Client: What is the target, and where does the binder sit on it?

Consultant: It is listed as angiotensin-converting enzyme 2 from Epidendroideae, and the sequence may be a single domain. The binder, a nanobody, is modelled against a mostly helical site that mixes charged and hydrophobic side chains. All structures and binding effects here are computed predictions, not measurements.

Client: Here is the target: MSESPASYIRMVQHLIEKCLLHRMNKEECIDALNKHANIKPVITSTVWGELEKENGEFFEAYERERQNQTTEAKAAEKVIEEPARNED

And the starting nanobody: QLQLVESGGGLVQPGGSLRLSCEASGFPVSTNAMGWYRQAPGKQRELVAFIRIIGTTNYADSVKGRFTISRDNAKNTVYLQMNSLRPEDTAIYYCATELISPDNLTELYIYWGKGTPVTVSS

Structure prediction before any mutation:
Amino acid sequence: MSESPASYIRMVQHLIEKCLLHRMNKEECIDALNKHANIKPVITSTVWGELEKENGEFFEAYERERQNQTTEAKAAEKVIEEPARNED
Amino acid sequence: QLQLVESGGGLVQPGGSLRLSCEASGFPVSTNAMGWYRQAPGKQRELVAFIRIIGTTNYADSVKGRFTISRDNAKNTVYLQMNSLRPEDTAIYYCATELISPDNLTELYIYWGKGTPVTVSS
């Protein structure tokens, strides 16, 4: 089985970027690539880190957007779960 | 069925501009890495510009500041805007995408268009 390491790394990059289109975080992507493509977690983690270095502004915005959506969802749930009753 | 169709090539004077188009069929340009390559007579095919799935771009040093790659997801089309053209930009320009082999999920290959010729000559 002779595939060049560079060709393998580029394939992993391709799959990671597909995961990013589905709003996956790093751990979700590691699990998906391991389950569906038999890629070892350490390889995915390493390639993810290199993508972050080369695309820092993208990853900062990506993670901020994920955190903002999570915070807004929790805030909305809290408002729904707090009934406003003061009549008795 | 996969297809990449380039257009927009032609003859232009040095300092001029051209806009190349690559219309894709069989896959969305929004979810695939897309690139422009070129090959001059007697030379190897070389990368000119590349747009990643996540939308960031890379350029060959010889074209930085002069060429811009972009994509229009609604038209499923990728563009190469070429400004300040020089005689050394003369080549056949190929649109390309990276694909995963259906027979081996760990194998990446490049799918090529037919090419569009660009000649920069006074």
């Amino acid at each position: 089985m002779s595939e060049s390491p560079a060709s393998y790394i580029r394939m992993v990059q391709h799959l990671i970027e597909k995961c990013l289109l589905h709003r996956m975080n790093k751990e979700e992507c590691i699990d998906a690539l391991n389950k569906h493509a038999n890629i070892k977690p350490v390889i995915t983690s390493t390639v993810w880190g290199e993508l972050e270095k080369e695309n820092g502004e993208f990853f900062e915005a990506y993670e901020r957007e994920r955190q903002n959506q999570t915070t807004e969802a929790k805030a909305a749930e809290k408002v729904i779960e707090e009934p406003a009753r003061n009549e008795d | 069925q996969l297809q990449l169709v380039e257009s927009g090539g032609g003859l232009v004077q040095p300092g001029g501009s051209l806009r190349l188009s690559c219309e894709a069929s069989g896959f969305p340009v929004s979810t695939n890495a897309m690139g422009w390559y070129r090959q001059a007579p007697g030379k190897q095919r070389e990368l000119v510009a590349f747009i990643r799935i996540i939308g960031t771009t890379n350029y060959a040093d010889s074209v930085k500041g002069r060429f811009t790659i972009s994509r229009d997801n609604a038209k499923n089309t990728v563009y190469l805007q070429m400004n300040s053209l020089r005689p050394e930009d003369t080549a056949i320009y190929y649109c390309a995408t990276e694909l995963i082999s259906p027979d081996n999920l760990t194998e990446l290959y490049i799918y090529w268009g037919k090419g569009t010729p660009v000649t920069v000559s006074s």

How do they meet?

Consultant: Numbering runs sequentially along each chain, without an antibody scheme. In the binder's CDR1, T31 contacts target K18 and L21. In CDR2, R52, I53 and I54 gather around target E17, and T56 hydrogen-bonds to target N55. In CDR3, E98 pairs with target R10, while I100, T106 and L108 cover target M11 and H14.

Client: Changes always refer to the binder. Does L108K strengthen its hold on the target?

Consultant: No, predicted binding gets far weaker. Leucine rests against target M11 and H14, whereas the lysine mutant has no reliable placement. A charge probably suits this patch poorly, especially near target R10.

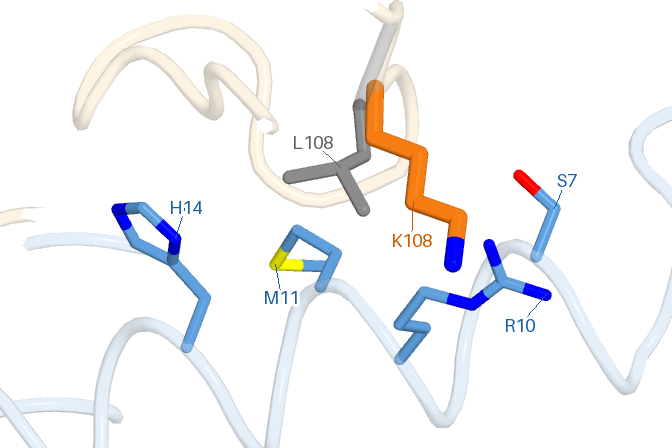
L108K is laid onto the earlier pose beside target S7, R10, M11 and H14, with the old side chain gray, the new one orange and target residues blue. Throughout, dashed lines are the polar contacts of just the one model drawn; the description keeps to bonds found in a majority of the models.

Client: Evaluate the effect of I53L, T106P and L108K together on affinity.

Consultant: Predicted affinity decreases sharply. In the current lead, I53 nestles among target H14, E17, K18 and L21, and T106 touches target M11. The mutant's contacts are too uncertain to read. L108K already does great harm alone, so this says little about its companions.

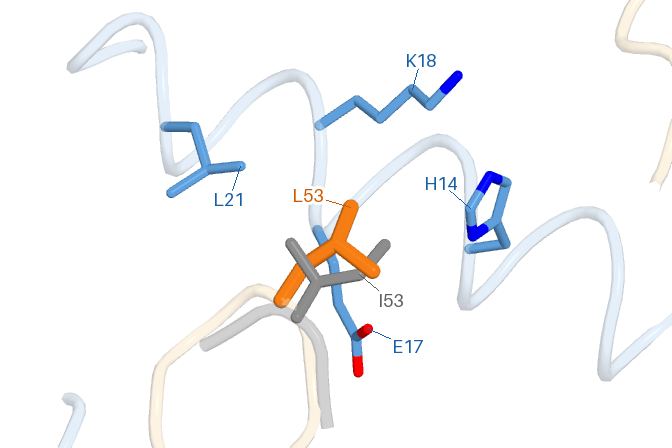
I53L is shown with target H14, E17, K18 and L21.

Client: Claim: the mutant with R52S, I53V and I110E binds better than the current lead. Agree or disagree?

Consultant: Disagree; it is predicted to bind far worse, with no dependable arrangement on the target. Serine cannot reproduce R52's salt bridges to target E17 and E54, and valine shortens a well-packed side chain. I110, in CDR3, has no stable contact to lose. The blame cannot be assigned to one change.

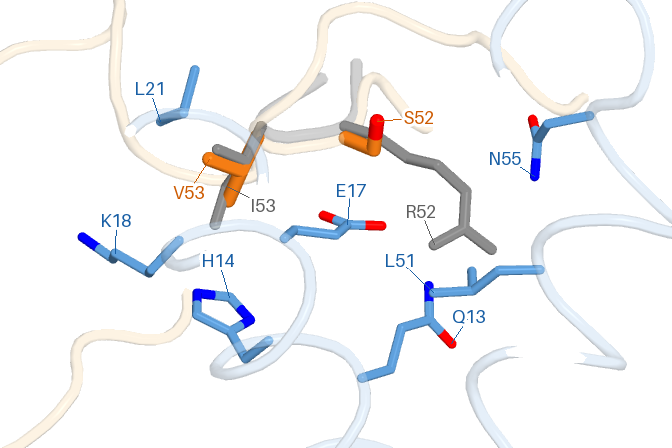
I53V and R52S are shown with target residues including H14, E17, K18 and N55.

Client: Would the T106G, E107R and I110L mutant bind more weakly than the current lead, or more strongly?

Consultant: Probably neither; the predictions are roughly equal. Glycine only grazes target M11, arginine gives the previously unengaged position 107 a salt bridge to target E3, and position 110 still makes no stable contact. Binder N32 gains a hydrogen bond to target K18, while I54 loses its backbone bond to target E17. Gains and losses may cancel, and the changes are not kept.

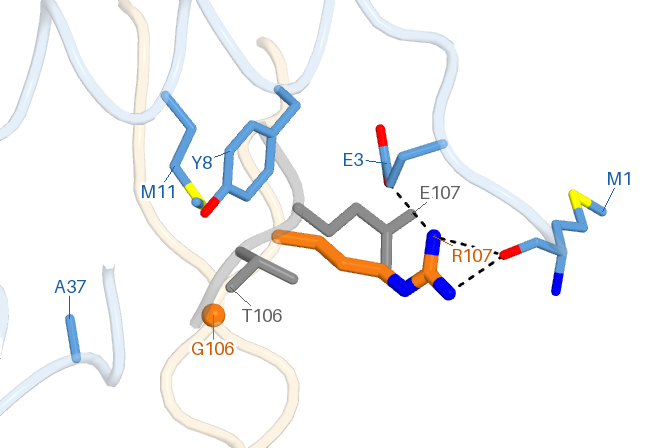
T106G and E107R are shown with target M1, E3, Y8, M11 and A37.

Client: Compare the I53A, I54V and T106Y mutant with the current lead: which binds more tightly?

Consultant: The current lead, by a wide predicted margin. Its I54 lies against target E17, L20, N55 and F58, while the mutant cannot be placed with confidence. Trimming both isoleucines may hollow out the CDR2 interface, or tyrosine may crowd target M11.

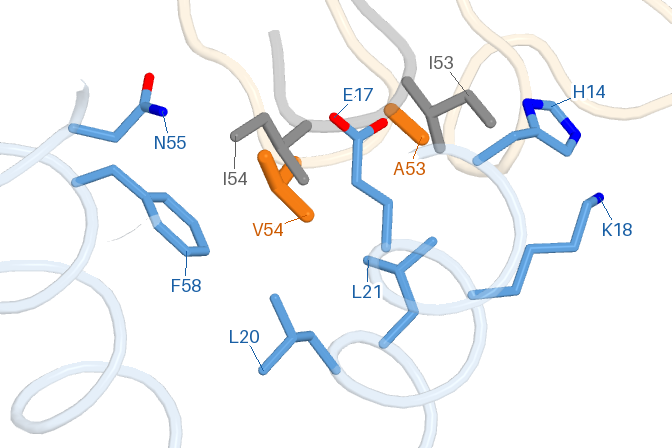
I54V and I53A are shown with target residues including E17, L20, L21 and F58.

Client: Does combining T31D, T56L and T106P strengthen the hold?

Consultant: Yes, it strengthens predicted binding, and this mutant becomes the current lead. D31 keeps the backbone hydrogen bond to target K18 and contact with L21. L56 trades a hydrogen bond to target N55 for packing against it, and P106 reaches target A37 as well as M11. The binder shifts: N32 gains a hydrogen bond to target K18, and I54 loses its backbone bond to target E17 and its contact with N55. Added nonpolar contact may help, as may an acid near K18, but this mutant cannot separate them.

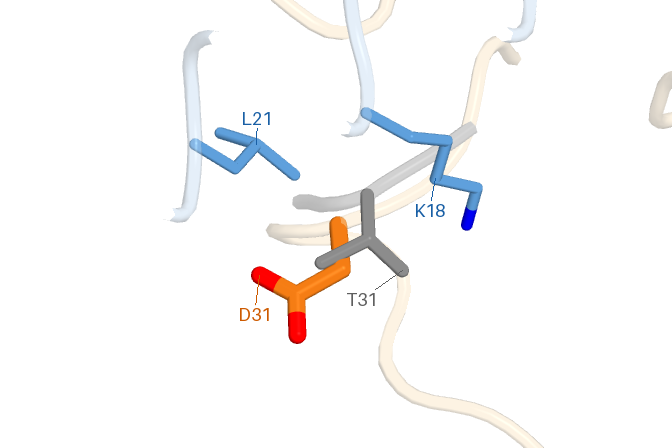
T31D is shown with target K18 and L21.

Client: Evaluate the effect of I110D on affinity.

Consultant: Predicted affinity increases, so D110 joins the current lead. Neither side chain contacts the target consistently, so direct contact does not explain it. The binder shifts and its E98 gains a hydrogen bond to target H14, suggesting an indirect effect on how CDR3 sits.

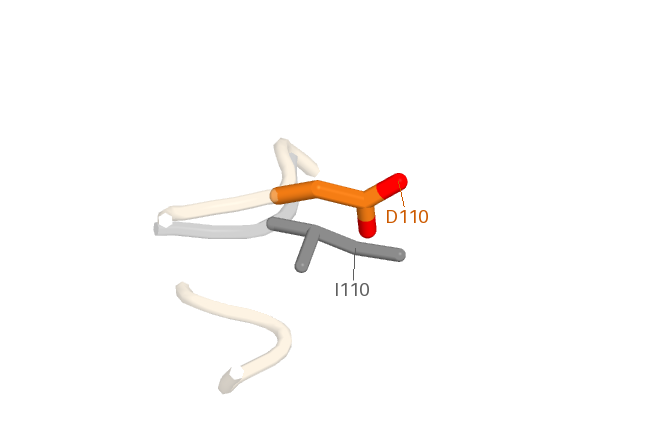
I110D is shown with no target residue close enough to draw.

Client: Claim: E98N gives a better binder than the current lead. Agree or disagree?

Consultant: Disagree; modelled binding is much worse. Glutamate forms a salt bridge with target R10 and a hydrogen bond with H14. The shorter, neutral asparagine merely brushes H14, and binder I100 loses contact with target M11. Charge and reach probably matter here.

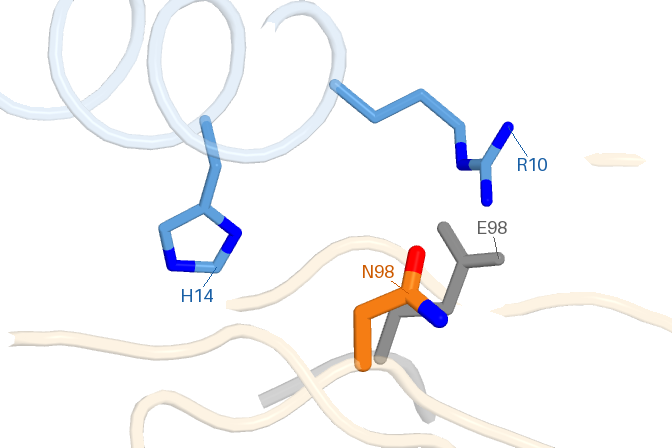
E98N is shown with target R10 and H14.

Client: Would D31L, R52S and P102E together make binding weaker or stronger?

Consultant: Far weaker, the predictions suggest, with no trustworthy bound position. In the current lead, R52 pairs with target E17 and hydrogen-bonds to N55, so its removal is a plausible cause. However, leucine also removes the acid near target K18, and replacing P102, which has no steady contact, could loosen CDR3.

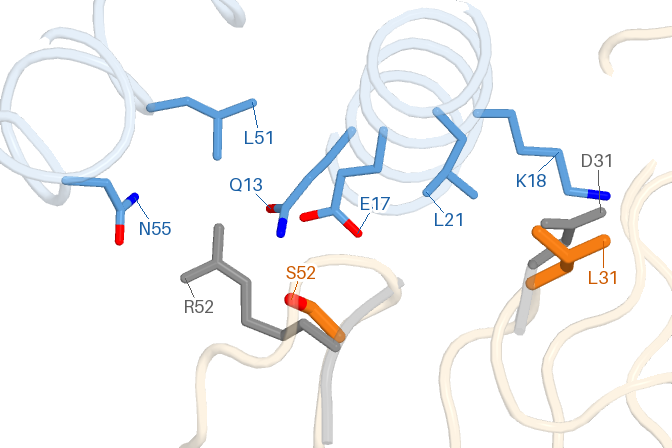
R52S and D31L are shown with target residues including E17, K18, L21 and N55.

Client: Compare E98M with the current lead: which binds more tightly?

Consultant: The current lead is expected to bind far more tightly, and the mutant's placement is uncertain. Methionine has roughly glutamate's length but cannot form its salt bridge to target R10, suggesting that reach alone is insufficient.

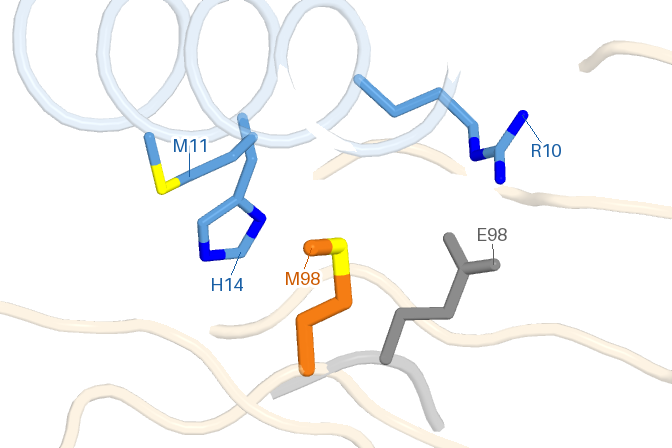
E98M is shown with target R10, M11 and H14.

Client: Does combining D31T, L56T and I100L strengthen the hold?

Consultant: No, computed binding gets weaker. T31 loses the backbone bond to target K18. T56 keeps the current lead's contact with target F58 and regains a hydrogen bond to N55. L100 touches only target H14, where isoleucine also reaches M11 and L15. Elsewhere, R52 switches its salt bridge from target E17 to E54, N32 loses its bond to target K18, and E98 packs less against target R10. Several losses could contribute.

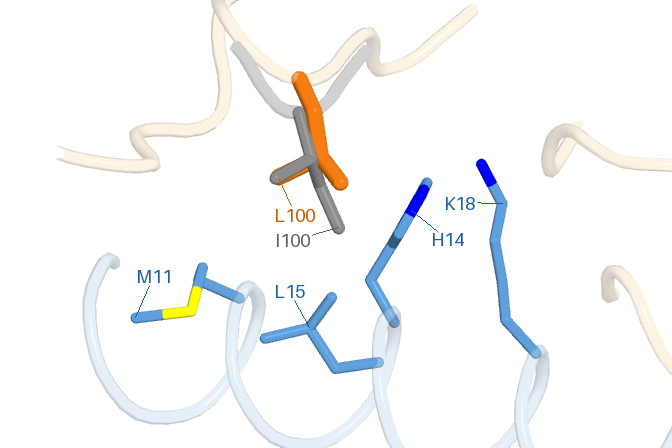
I100L is shown with target M11, H14, L15 and K18.

Client: Evaluate the effect of I53V alone.

Consultant: Predicted affinity decreases greatly. Valine keeps the contacts with target H14, E17, K18 and L21, including the backbone bond to E17. Yet binder E98 loses its hydrogen bond to target H14, and P106 leaves target M11. Perhaps the smaller side chain alters how the whole nanobody seats.

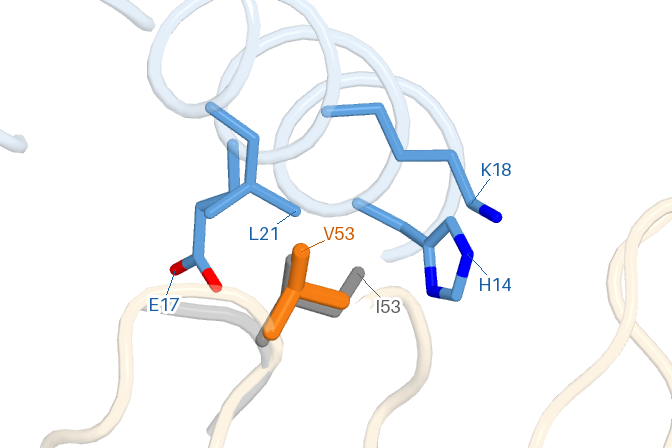
I53V is shown with target H14, E17, K18 and L21.

Client: Claim: going back to threonine with P106T improves on the current lead. Agree or disagree?

Consultant: Disagree; it is predicted to bind far worse. Threonine retains target M11 but loses A37, and binder I100 also loses target M11. This isolates proline's value in the current lead, where its rigid, nonpolar ring may both supply contact and shape the loop.

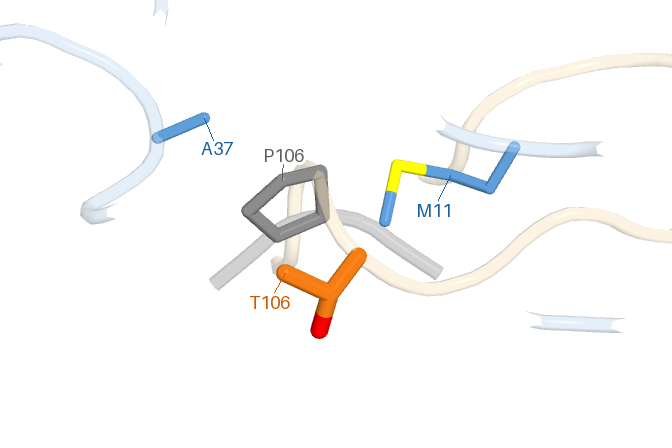
P106T is shown with target M11 and A37.

Client: Would the R52V, I53L and L108Y mutant bind more weakly or more strongly?

Consultant: Much more weakly, by prediction, and no convincing complex emerges. Valine cannot form a salt bridge with target E17, leucine reshapes position 53, and tyrosine adds bulk where L108 meets target R10, M11 and H14. Any of these could be responsible.

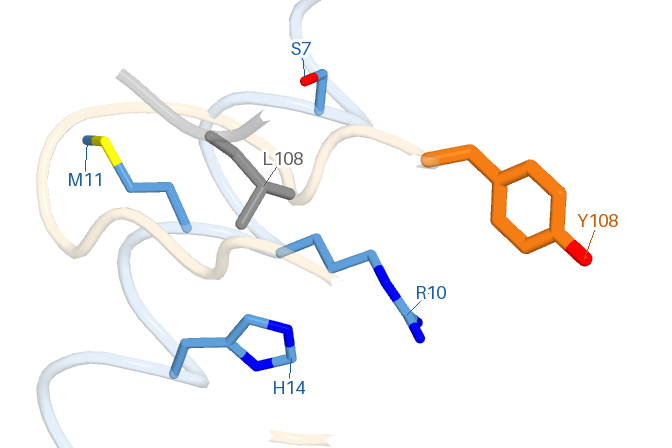
L108Y is laid onto the earlier pose beside target S7, R10, M11 and H14.

Client: Compare the D31T, R52S and P106T mutant with the current lead: which binds more tightly?

Consultant: The current lead, by a large computed margin. The mutant's contacts cannot be trusted, but it lacks the acid near target K18, the arginine paired with E17 and the proline against A37. P106T is costly alone, so the other changes' shares remain unknown.

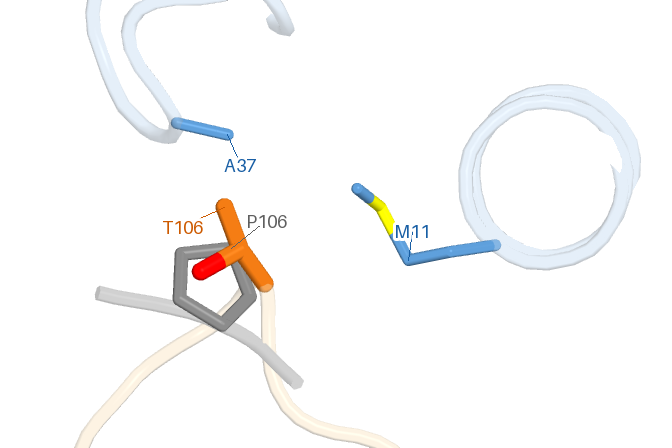
P106T is shown beside target M11 and A37.

Client: Does I53L alone strengthen the hold?

Consultant: No, predicted binding gets far weaker. Leucine touches the same target residues as isoleucine, but binder N32 loses its bond to target K18, and E98 loses its packing against target R10 and its bond to H14. As with valine, the losses appear elsewhere, suggesting that isoleucine's exact shape helps align the other loops.

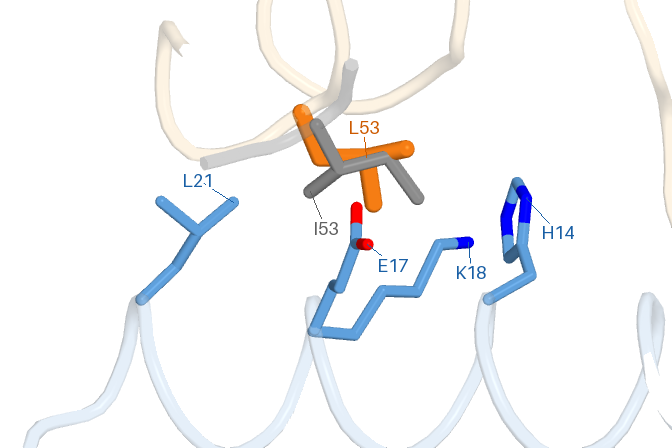
I53L is shown among target H14, E17, K18 and L21.

Client: Evaluate the effect of S30D on affinity.

Consultant: There is no discernible effect on predicted affinity, and the current lead stays. Either side chain only skims target L21, although binder D31 loses its contact there. This CDR1 position seems peripheral.

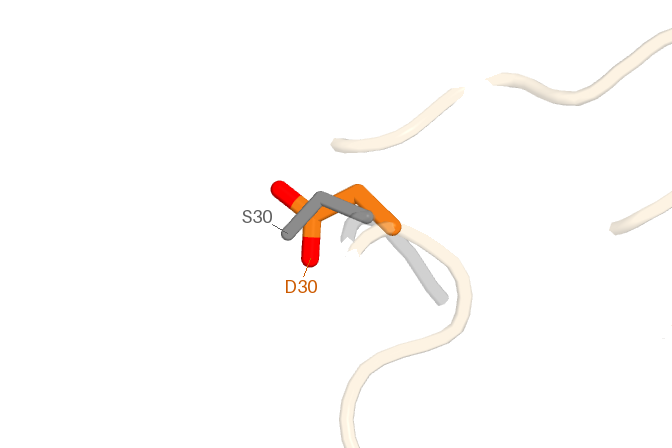
S30D is shown with no target residue near enough to draw.

Client: Would L56I bind more weakly or more strongly?

Consultant: Probably neither; modelled binding is about equal, so leucine stays. Isoleucine keeps target F58 and adds contact with N55, suggesting that this spot accepts either hydrophobic shape.

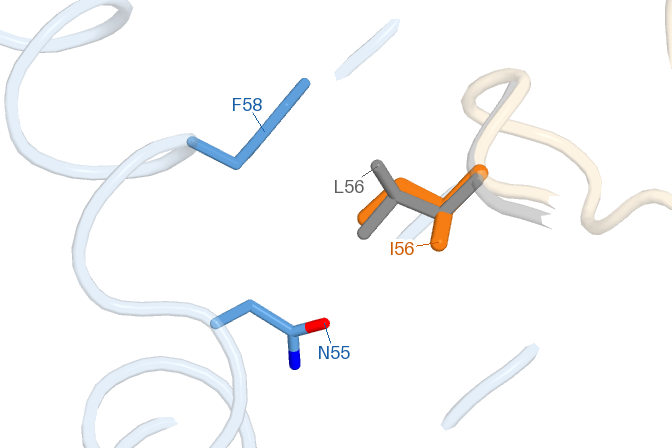
L56I is shown with target N55 and F58.

Client: Compare L108W with the current lead: which binds more tightly?

Consultant: The current lead is predicted to bind far more tightly. Leucine fits against target R10, M11 and H14, while the tryptophan mutant finds no reliable position. The large ring probably lacks room, so being hydrophobic seems insufficient.

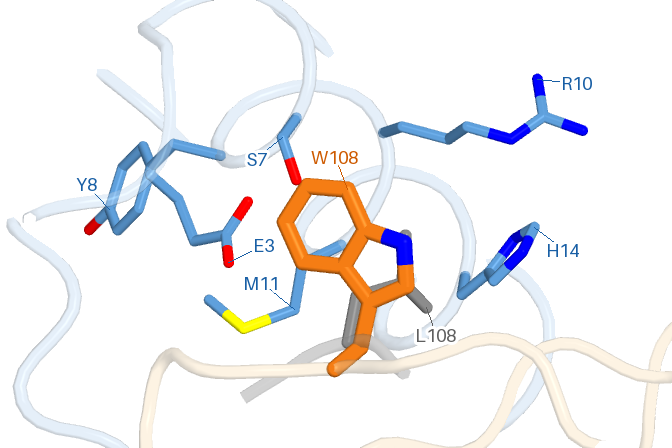
L108W is laid onto the earlier pose beside target E3, S7, Y8, R10, M11 and H14.

Client: Which design is best overall?

Consultant: The one carrying T31D, T56L, T106P and I110D. It is predicted to bind far better than the start, with moderate confidence in its modelled interface.

Its sequence is: QLQLVESGGGLVQPGGSLRLSCEASGFPVSDNAMGWYRQAPGKQRELVAFIRIIGLTNYADSVKGRFTISRDNAKNTVYLQMNSLRPEDTAIYYCATELISPDNLPELYDYWGKGTPVTVSS

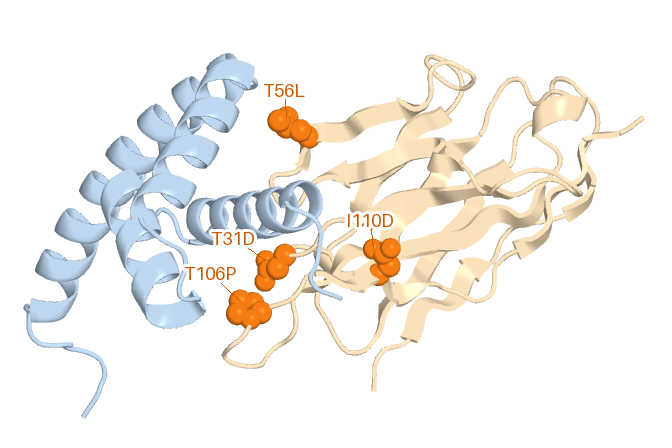
The final complex shows the target in pale blue and the binder in pale orange, with side chains that differ from the start as orange spheres.

Client: What does this target want from a binder?

Consultant: The predictions favor closely fitted nonpolar side chains flanked by complementary charges. On the binder, single changes support isoleucine at 53 among target H14, E17, K18 and L21; glutamate at 98 facing target R10 and H14; proline at 106 against target M11 and A37; and leucine at 108 over target R10, M11 and H14. Aspartate at 110 helps, apparently indirectly.

Binder D31 near target K18, R52 and I54 at target E17, and I100 at target M11 also look worth keeping, though their evidence comes from combined changes. Position 56 accepts leucine or isoleucine, and position 30 serine or aspartate. The predictions argue against neutralizing E98, restoring threonine at 106, putting lysine or a bulky ring at 108, and making even conservative swaps at I53.